Q: What is the target?

A: An IDEAL domain-containing protein from Bacillaceae, possibly just one domain of it. The binder is a nanobody.

Q: The target sequence is: MQSVKMLKPYYVKKDERFVRIILAFQYFSVVMDEQLYHFIPLEAREIVIDRYNREIVNKQDQFVFQKGVNYIKLPLYKLMKFESFEEQLNNITDEYFDEQPRVTQAEVDLVVSHLVEQNIYRLIDRSLVLGDKDQFLELTSYLYSSE

The starting nanobody is: QVQLVESGGGPVEAGGSLRLSCAASGRTSDIILMAWFRQAPGKEREFLSVLMVFNGVTSIADSVKGRFTMSRDPAKITVYLQMNGLKPEDTAVYYCAALPLSDVSDPKDPSSYDDWGQGTQVTVSS

Computed backbone of the complex, before any changes:
């Protein structure tokens, strides 16, 4: 049996046409053959939905999942058939299917960029408290490459 | 077009330790797994350890668990194999391998890996 264990947005971006569910490590996981796999953002990192027809746009995009040293690639159209996928996606997206956007894309992008930066700083602080040198170096590298 | 260079092999007395290094260069951005194998004379290549590059998670073969440890340099694509409590049966050529992200893989199967180093000899005297 194949199911979605967890599907939570890292953040949601929207414009007049699309809702984009941005995904991150530890926010998306599936069960395949009784084994838990975690999403890793190596290829596709978002689910894109047309607000007017409520259809997923990027069905061919490949999502990568990890279990220890094993990984799998799954196209979104296969993930759509997993147990509870549609239910969990709808719980995220139902409020975004009205016909008029409530905020501009520029406003959303500014807030999302700020929150992403704040979360990276929070994780850096946590890695220092826990003494996780590898995570500290990895996260600070992301800040320099993205900025 | 990934090039892998192993180093750190050599002769060692039984009970001793060695640390092998494998440095990757070239098109390294899509490497998802790096692994260590060894091959003794007249035997098949044996899986020893593998590391998931994304987050550094490792797996070690049961035959060497507790004696061998795999790690990486977080600043670059370099992996290490720390070998402690070496025995004469550990004598072999040790190989580093790398796998780019693909549709199908078995991290313990040598046929899964696209790129291999030339190997470094480890000789453990009794």
């Amino acid at each position: 049996m194949q199911s979605v264990k967890m599907l939570k947005p890292y953040y949601v971006k929207k414009d007049e046409r699309f809702v984009r569910i941005i995904l991150a490590f530890q926010y998306f996981s599936v069960v395949m053959d009784e084994q838990l796999y975690h999403f890793i953002p190596l290829e596709a990192r978002e689910i894109v939905i047309d607000r007017y027809n409520r259809e997923i746009v990027n069905k061919q995009d490949q999502f990568v999942f990890q279990k220890g040293v094993n990984y799998i690639k799954l196209p979104l159209y296969k993930l759509m058939k997993f147990e509870s996928f549609e239910e969990q996606l709808n719980n995220i997206t139902d409020e975004y299917f009205d016909e008029q956007p409530r905020v501009t894309q520029a406003e959303v992008d500014l807030v999302v960029s700020h929150l992403v930066e704040q979360n990276i700083y929070r994780l850096i602080d946590r890695s220092l408290v826990l003494g996780d040198k590898d995570q500290f170096l990895e996260l600070t590298s992301y800040l320099y490459s993205s900025e | 077009q990934v090039q892998l260079v192993e180093s750190g092999g050599g002769p060692v007395e039984a009970g001793g330790s060695l640390r092998l290094s494998c440095a990757a260069s070239g098109r390294t951005s899509d490497i998802i797994l790096m692994a260590w194998f060894r091959q003794a004379p007249g035997k098949e290549r044996e899986f020893l350890s593998v590391l998931m590059v994304f987050n550094g998670v490792t797996s070690i073969a049961d035959s060497v668990k507790g004696r061998f440890t795999m790690s990486r340099d977080p600043a670059k694509i370099t992996v290490y194999l720390q070998m402690n409590g070496l025995k004469p049966e550990d004598t072999a050529v040790y190989y580093c391998a790398a796998l780019p992200l693909s549709d199908v893989s078995d991290p313990k199967d040598p046929s899964s890996y696209d790129d291999w180093g030339q190997g470094t000899q480890v000789t453990v005297s009794s």

Where do they meet?

A: At target strand residues Val64, Gln66, Asn70, Tyr71 and Lys73, and loop residues Phe25, Ile40 to Glu43, Gly68 and Val69. Numbering is sequential along each chain, not an antibody scheme. All structures and outcomes here are computed, not measured. Each variant is compared with the template, the best design so far.

Q: Binder Ser105, in CDR3, rests against target Tyr71. Does S105T sacrifice predicted binding strength?

A: No, it is about preserved. Threonine keeps that contact, its extra methyl apparently adding little. Ser105 stays.

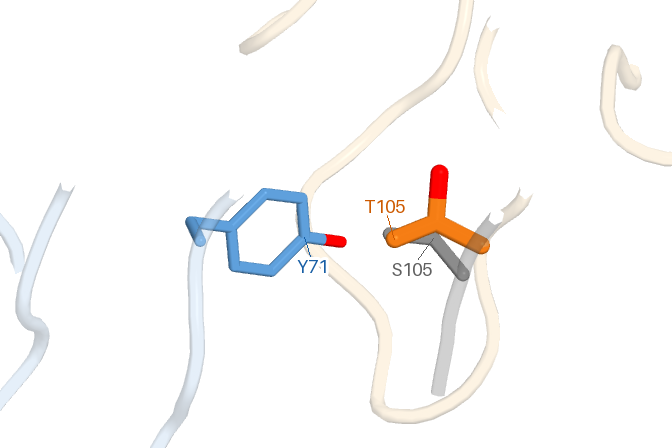
S105T beside target Tyr71, with the old side chain gray, the new one orange and target residues blue. Each close-up shows one of several predicted models, with close polar atoms joined by dashes; the text follows the consensus of the predictions, so the two can differ.

Q: In CDR2, binder Met52 touches target Gln66, Val69 and Tyr71. Does the M52F variant retain less predicted affinity?

A: No, it holds more, and becomes the template. Phenylalanine keeps those partners and adds target Ile40, so a broad, rigid ring probably fills this largely hydrophobic spot better.

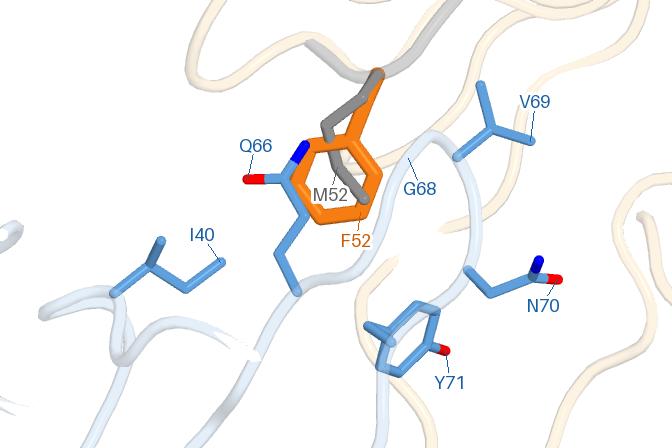
M52F with target Ile40, Gln66, Val69 and Tyr71.

Q: Binder Ile32, in CDR1, meets target Leu42 and Tyr71. Would I32V likely compromise the hold?

A: Unlikely; the modelled hold tightens, and Val32 is carried forward. Its partners are unchanged, so contacts don't explain the gain; the smaller side chain may simply fit more comfortably.

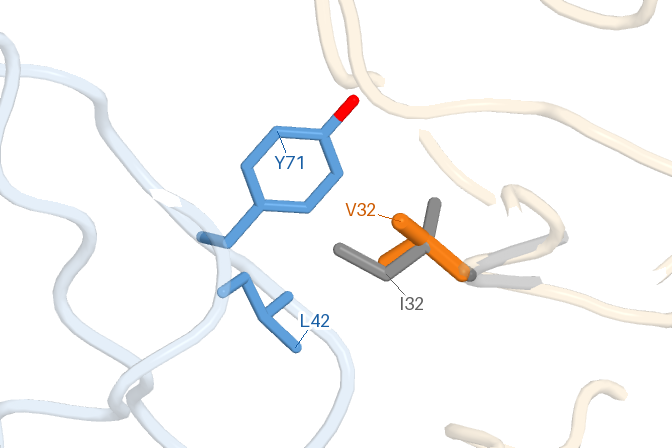
I32V with target Leu42 and Tyr71.

Q: Binder Ser111, in CDR3, has no lasting contact with the target. Does S111E make a stronger predicted partner?

A: No, a roughly equivalent one. Glutamate finds nothing to pair with on the target, and the template stands.

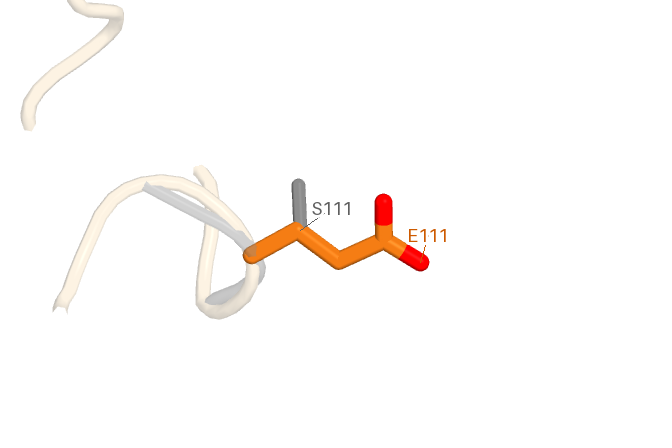
S111E, with the old binder overlaid on the new pose.

Q: Binder Leu99, in CDR3, only grazes target Tyr71. Does L99Q cost binding strength?

A: Yes, the prediction is far worse, with no reliable placement of the binder, so Leu99 stays. Such a faint contact doesn't explain the loss; in this sequence, leucine may support the loop's shape.

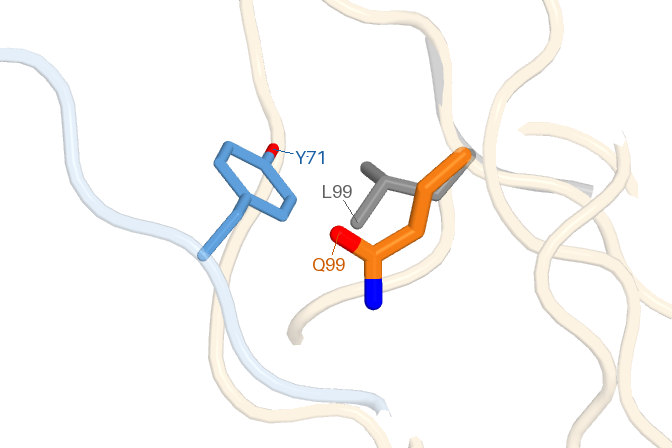
L99Q near target Tyr71, overlaid on the earlier pose.

Q: Binder Phe54, in CDR2, lies against target Phe25, Ile40 and Pro41. Does the F54L variant retain less affinity?

A: Yes, much less is predicted. Leucine touches target Ile40 and Leu42 but loses Phe25 and Pro41, suggesting that spanning this patch takes a flat ring. Phe54 stays.

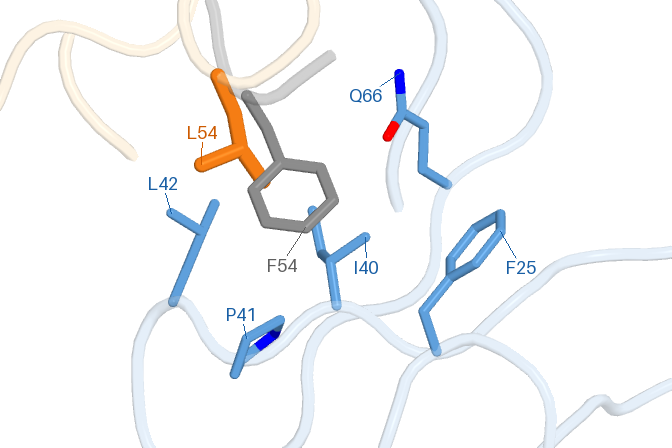
F54L with target Phe25, Ile40, Pro41 and Leu42.

Q: Binder Asp30, in CDR1, makes no steady contact. Would D30G likely loosen the hold?

A: Unlikely; the computed hold stays about the same. Glycine also stays clear of the target, so the charge seems dispensable. The template is unchanged.

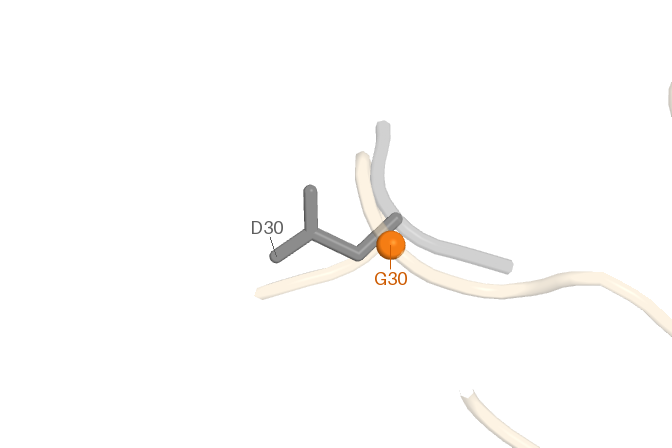
D30G, with no target residue close enough to draw.

Q: Binder Leu101, in CDR3, touches target Glu43, Val64, Tyr71 and Lys73, while binder Leu99 grazes Tyr71 and Ser105 leans on it. Does L99R+L101P+S105T make a stronger partner?

A: No, a far weaker one by prediction, and it is dropped. No dependable pose emerges. S105T alone is neutral, so suspicion falls on the new charge or on proline, which shortens a well-connected side chain and constrains the backbone.

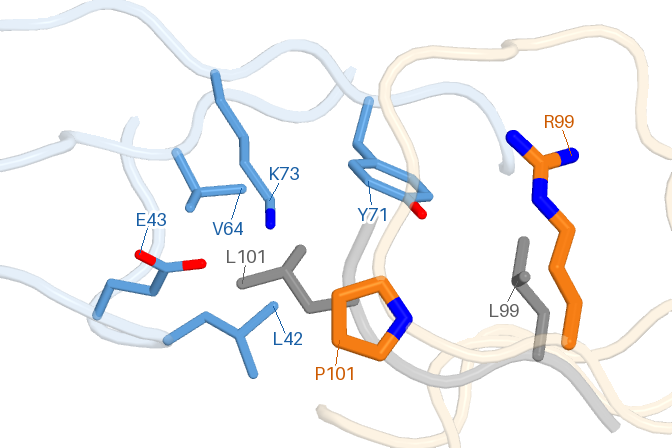
L101P and L99R with target Glu43, Val64, Tyr71 and Lys73.

Q: Binder Phe52 contacts target Ile40, Gln66, Val69 and Tyr71; binder Ser59 and Pro107 touch target Val69, with Pro107 also on Asn70. Does F52S+S59M+P107F sacrifice strength?

A: Yes, heavily in the model, which cannot settle on a complex. Removing the ring while adding bulk around target Val69 could spoil the fit, though the effects can't be separated. None is kept.

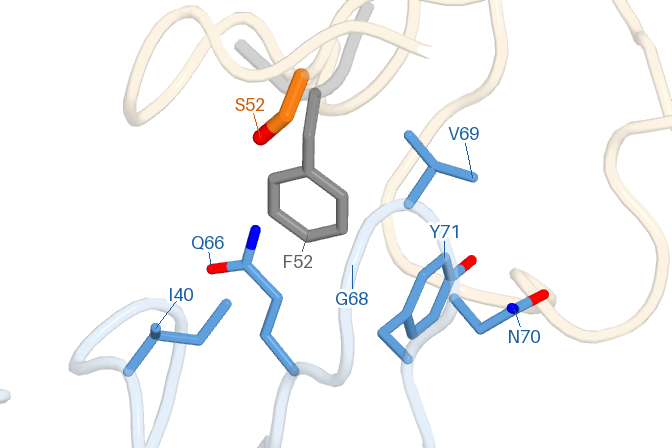
F52S near target Ile40, Gln66, Val69 and Tyr71, overlaid on the earlier pose.

Q: Binder Ser102 hydrogen-bonds to target Tyr71, including through backbone, and binder Leu101 and Ser105 pack against that tyrosine. Does L101P+S102L+S105T retain less affinity?

A: Yes, far less is expected, and the template stands. The pose is uncertain. Leucine lacks serine's hydroxyl and proline may distort the loop; either could disrupt the grip on target Tyr71.

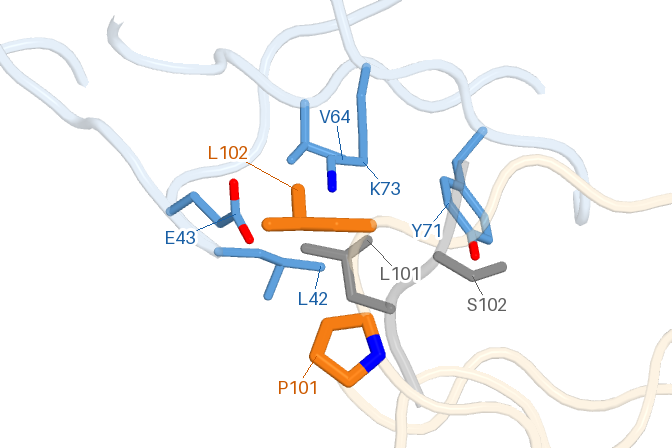
L101P and S102L near target Val64, Tyr71 and Lys73, overlaid on the earlier pose.

Q: Binder Val50 touches target Val69, while binder Phe52 and Phe54 cover the patch around target Ile40. Would V50T+F52Y+F54L compromise the hold?

A: Yes, severely in the prediction, leaving no trustworthy pose. F54L is damaging alone and might account for it; the two added hydroxyls can't be judged separately. The variant is discarded.

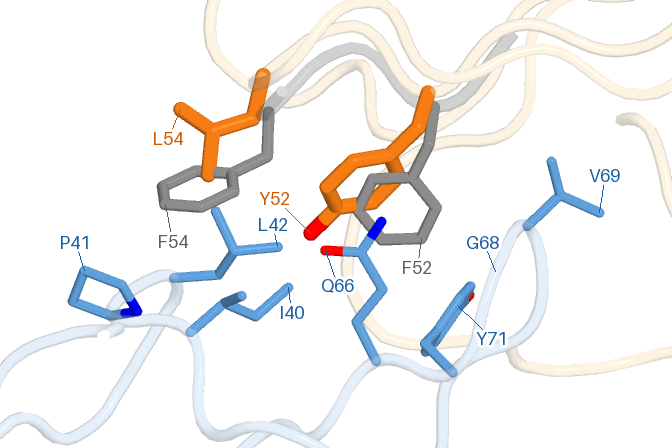
F52Y and F54L near target Ile40, Pro41 and Val69, overlaid on the earlier pose.

Q: Binder Phe52 and Phe54 share target Ile40, and binder Leu101 reaches target Val64 and its neighbors. Does F52Y+F54W+L101F make a stronger partner?

A: No, a much weaker predicted one, without a credible placement. All three side chains grow, so crowding is plausible. The template stands.

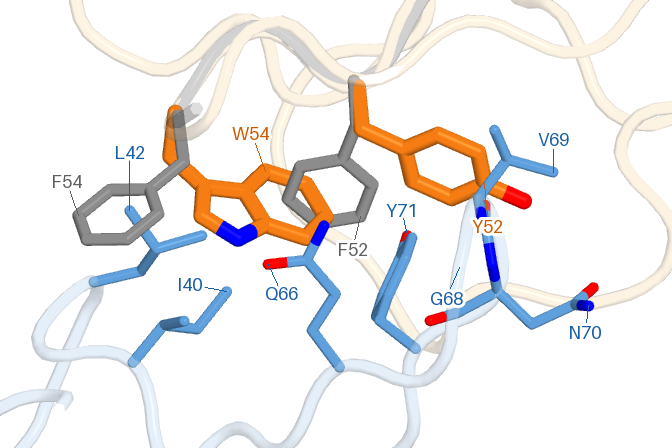
F54W and F52Y near target Ile40, Leu42 and Tyr71, overlaid on the earlier pose.

Q: Binder Val104, in CDR3, just brushes target Tyr71. Does V104S sacrifice strength?

A: No, predicted strength is essentially preserved. Serine loses that faint touch, which apparently matters little. Val104 stays.

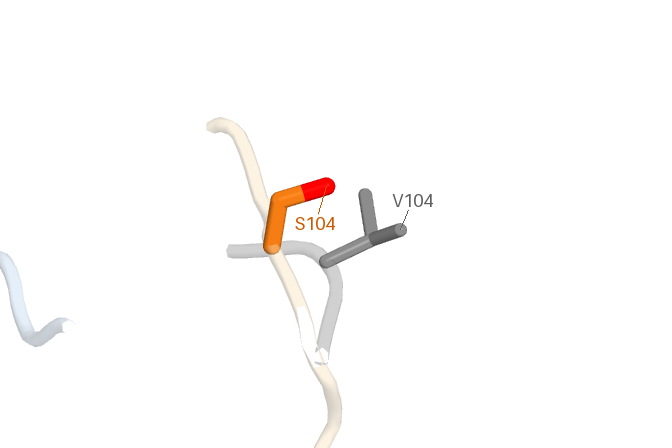
V104S, with no target residue close enough to draw.

Q: Binder Asn55, in CDR2, hydrogen-bonds to target Gln66. Does the N55Q variant retain less affinity?

A: Yes, far less in the prediction, and its position on the target is unresolved. Glutamine carries the same amide one carbon farther out, so exact reach probably matters. Asn55 stays.

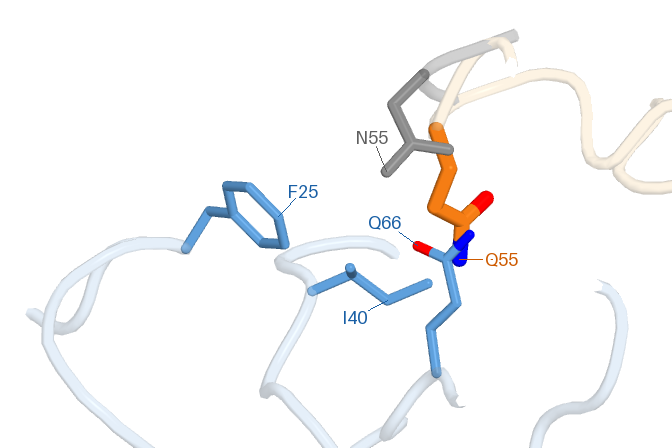
N55Q near target Phe25, Ile40 and Gln66, overlaid on the earlier pose.

Q: Binder Phe54 sits on target Phe25, Ile40 and Pro41, binder Ser59 on target Val69, and binder Ser105 on target Tyr71. Would F54Y+S59M+S105G compromise the hold?

A: Yes, the modelled hold is far poorer, with no convincing pose. A hydroxyl in a nonpolar patch, methionine's bulk or glycine's flexibility could each contribute. None is kept.

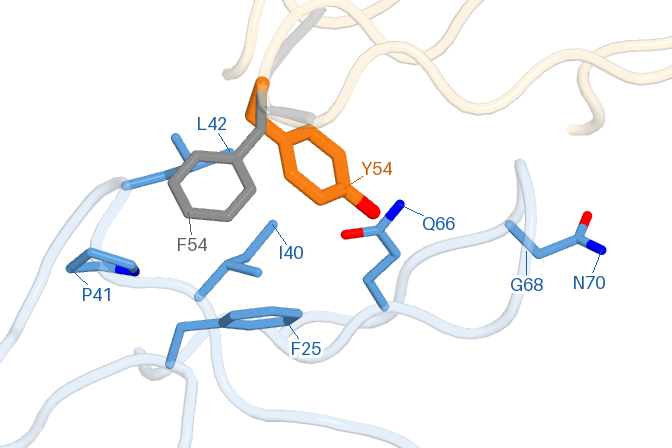
F54Y near target Phe25, Ile40 and Pro41, overlaid on the earlier pose.

Q: Binder Asp30 is clear of the target, and binder Leu99 and Pro100 skim target Tyr71. Does D30G+L99Q+P100I make a stronger partner?

A: Yes, a stronger predicted one, which becomes the template. Binder Gln99 packs against and hydrogen-bonds to target Tyr71, Ile100 still only skims it, and binder Leu101 gains target Leu42. Alone, L99Q is very harmful and D30G neutral. Replacing proline may let the loop position the glutamine, but P100I is never tried alone, so the credit belongs to the combination.

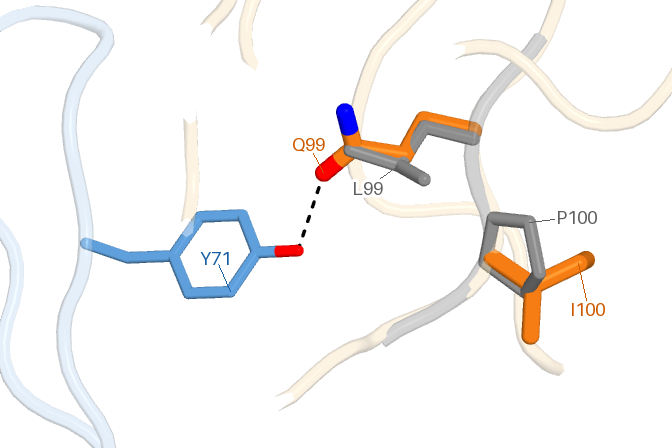
L99Q and P100I beside target Tyr71.

Q: Binder Val32 touches target Leu42 and Tyr71. Does V32L sacrifice strength?

A: Yes, a great deal of predicted strength. Leucine keeps only target Tyr71, and binder Leu101 also loses target Leu42. Valine and isoleucine both reach Leu42, suggesting that branching close to the backbone suits this spot. Val32 stays.

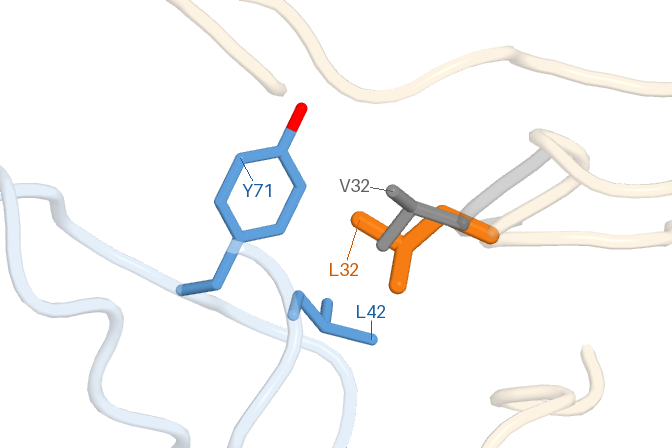
V32L with target Leu42 and Tyr71.

Q: Binder Phe54 covers target Phe25, Ile40 and Pro41, while binder Asn55 and Ser102 hydrogen-bond to target Gln66 and Tyr71, respectively. Does F54R+N55D+S102R retain less affinity?

A: Yes, far less is predicted, with no settled pose, and it is dropped. Charges probably suit neither the nonpolar patch nor these short, neutral hydrogen bonds, though no single mutation can be blamed.

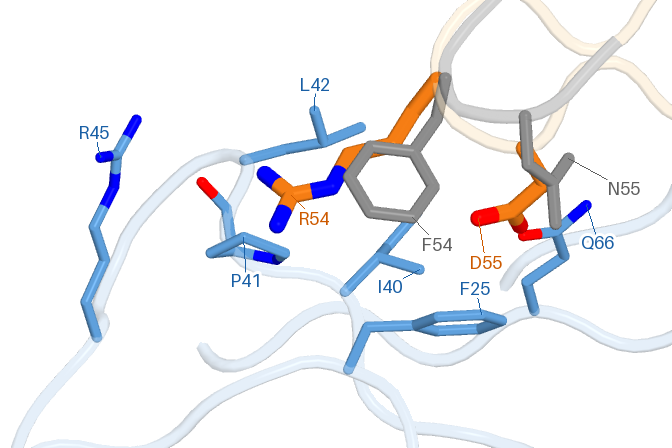
F54R and N55D near target Phe25, Ile40 and Gln66, overlaid on the earlier pose.

Q: Which design is best overall?

A: The one carrying D30G+I32V+M52F+L99Q+P100I, predicted to bind far better than the start, with a confidently modelled interface.

Its sequence is: QVQLVESGGGPVEAGGSLRLSCAASGRTSGIVLMAWFRQAPGKEREFLSVLFVFNGVTSIADSVKGRFTMSRDPAKITVYLQMNGLKPEDTAVYYCAAQILSDVSDPKDPSSYDDWGQGTQVTVSS

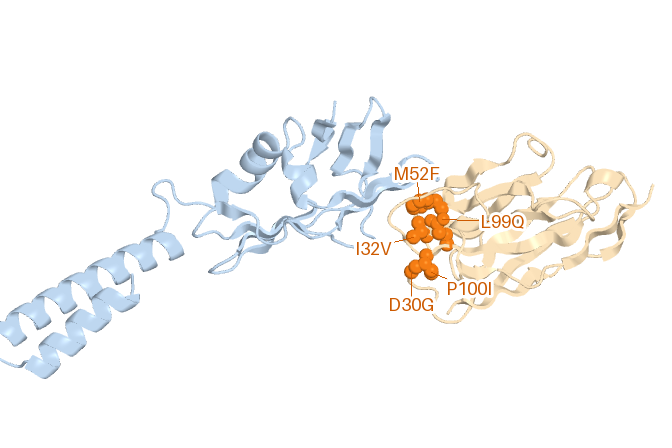
The final complex, with the target pale blue, the binder pale orange and side chains that differ from the start as orange spheres.

Q: What does this target want from a binder?

A: The predictions favor surrounding target Tyr71 with close packing and hydrogen bonds: compact valine at binder position 32, leucine at 101, serine at 102, and glutamine at 99 when accompanied by Gly30 and Ile100. They favor phenylalanines at binder 52 and 54 over the hydrophobic patch around target Ile40, and short Asn55 against target Gln66. Binder Asp103 keeps a salt bridge to target Lys73, though it is never varied. Binder positions 30, 104, 105 and 111 tolerate the single changes tried.

The predictions disfavor leucine at binder 32 or 54, glutamine at 55, and glutamine at 99 on its own. Combinations that put proline at 101, or bring extra bulk or charge into the main contacts, also fare poorly.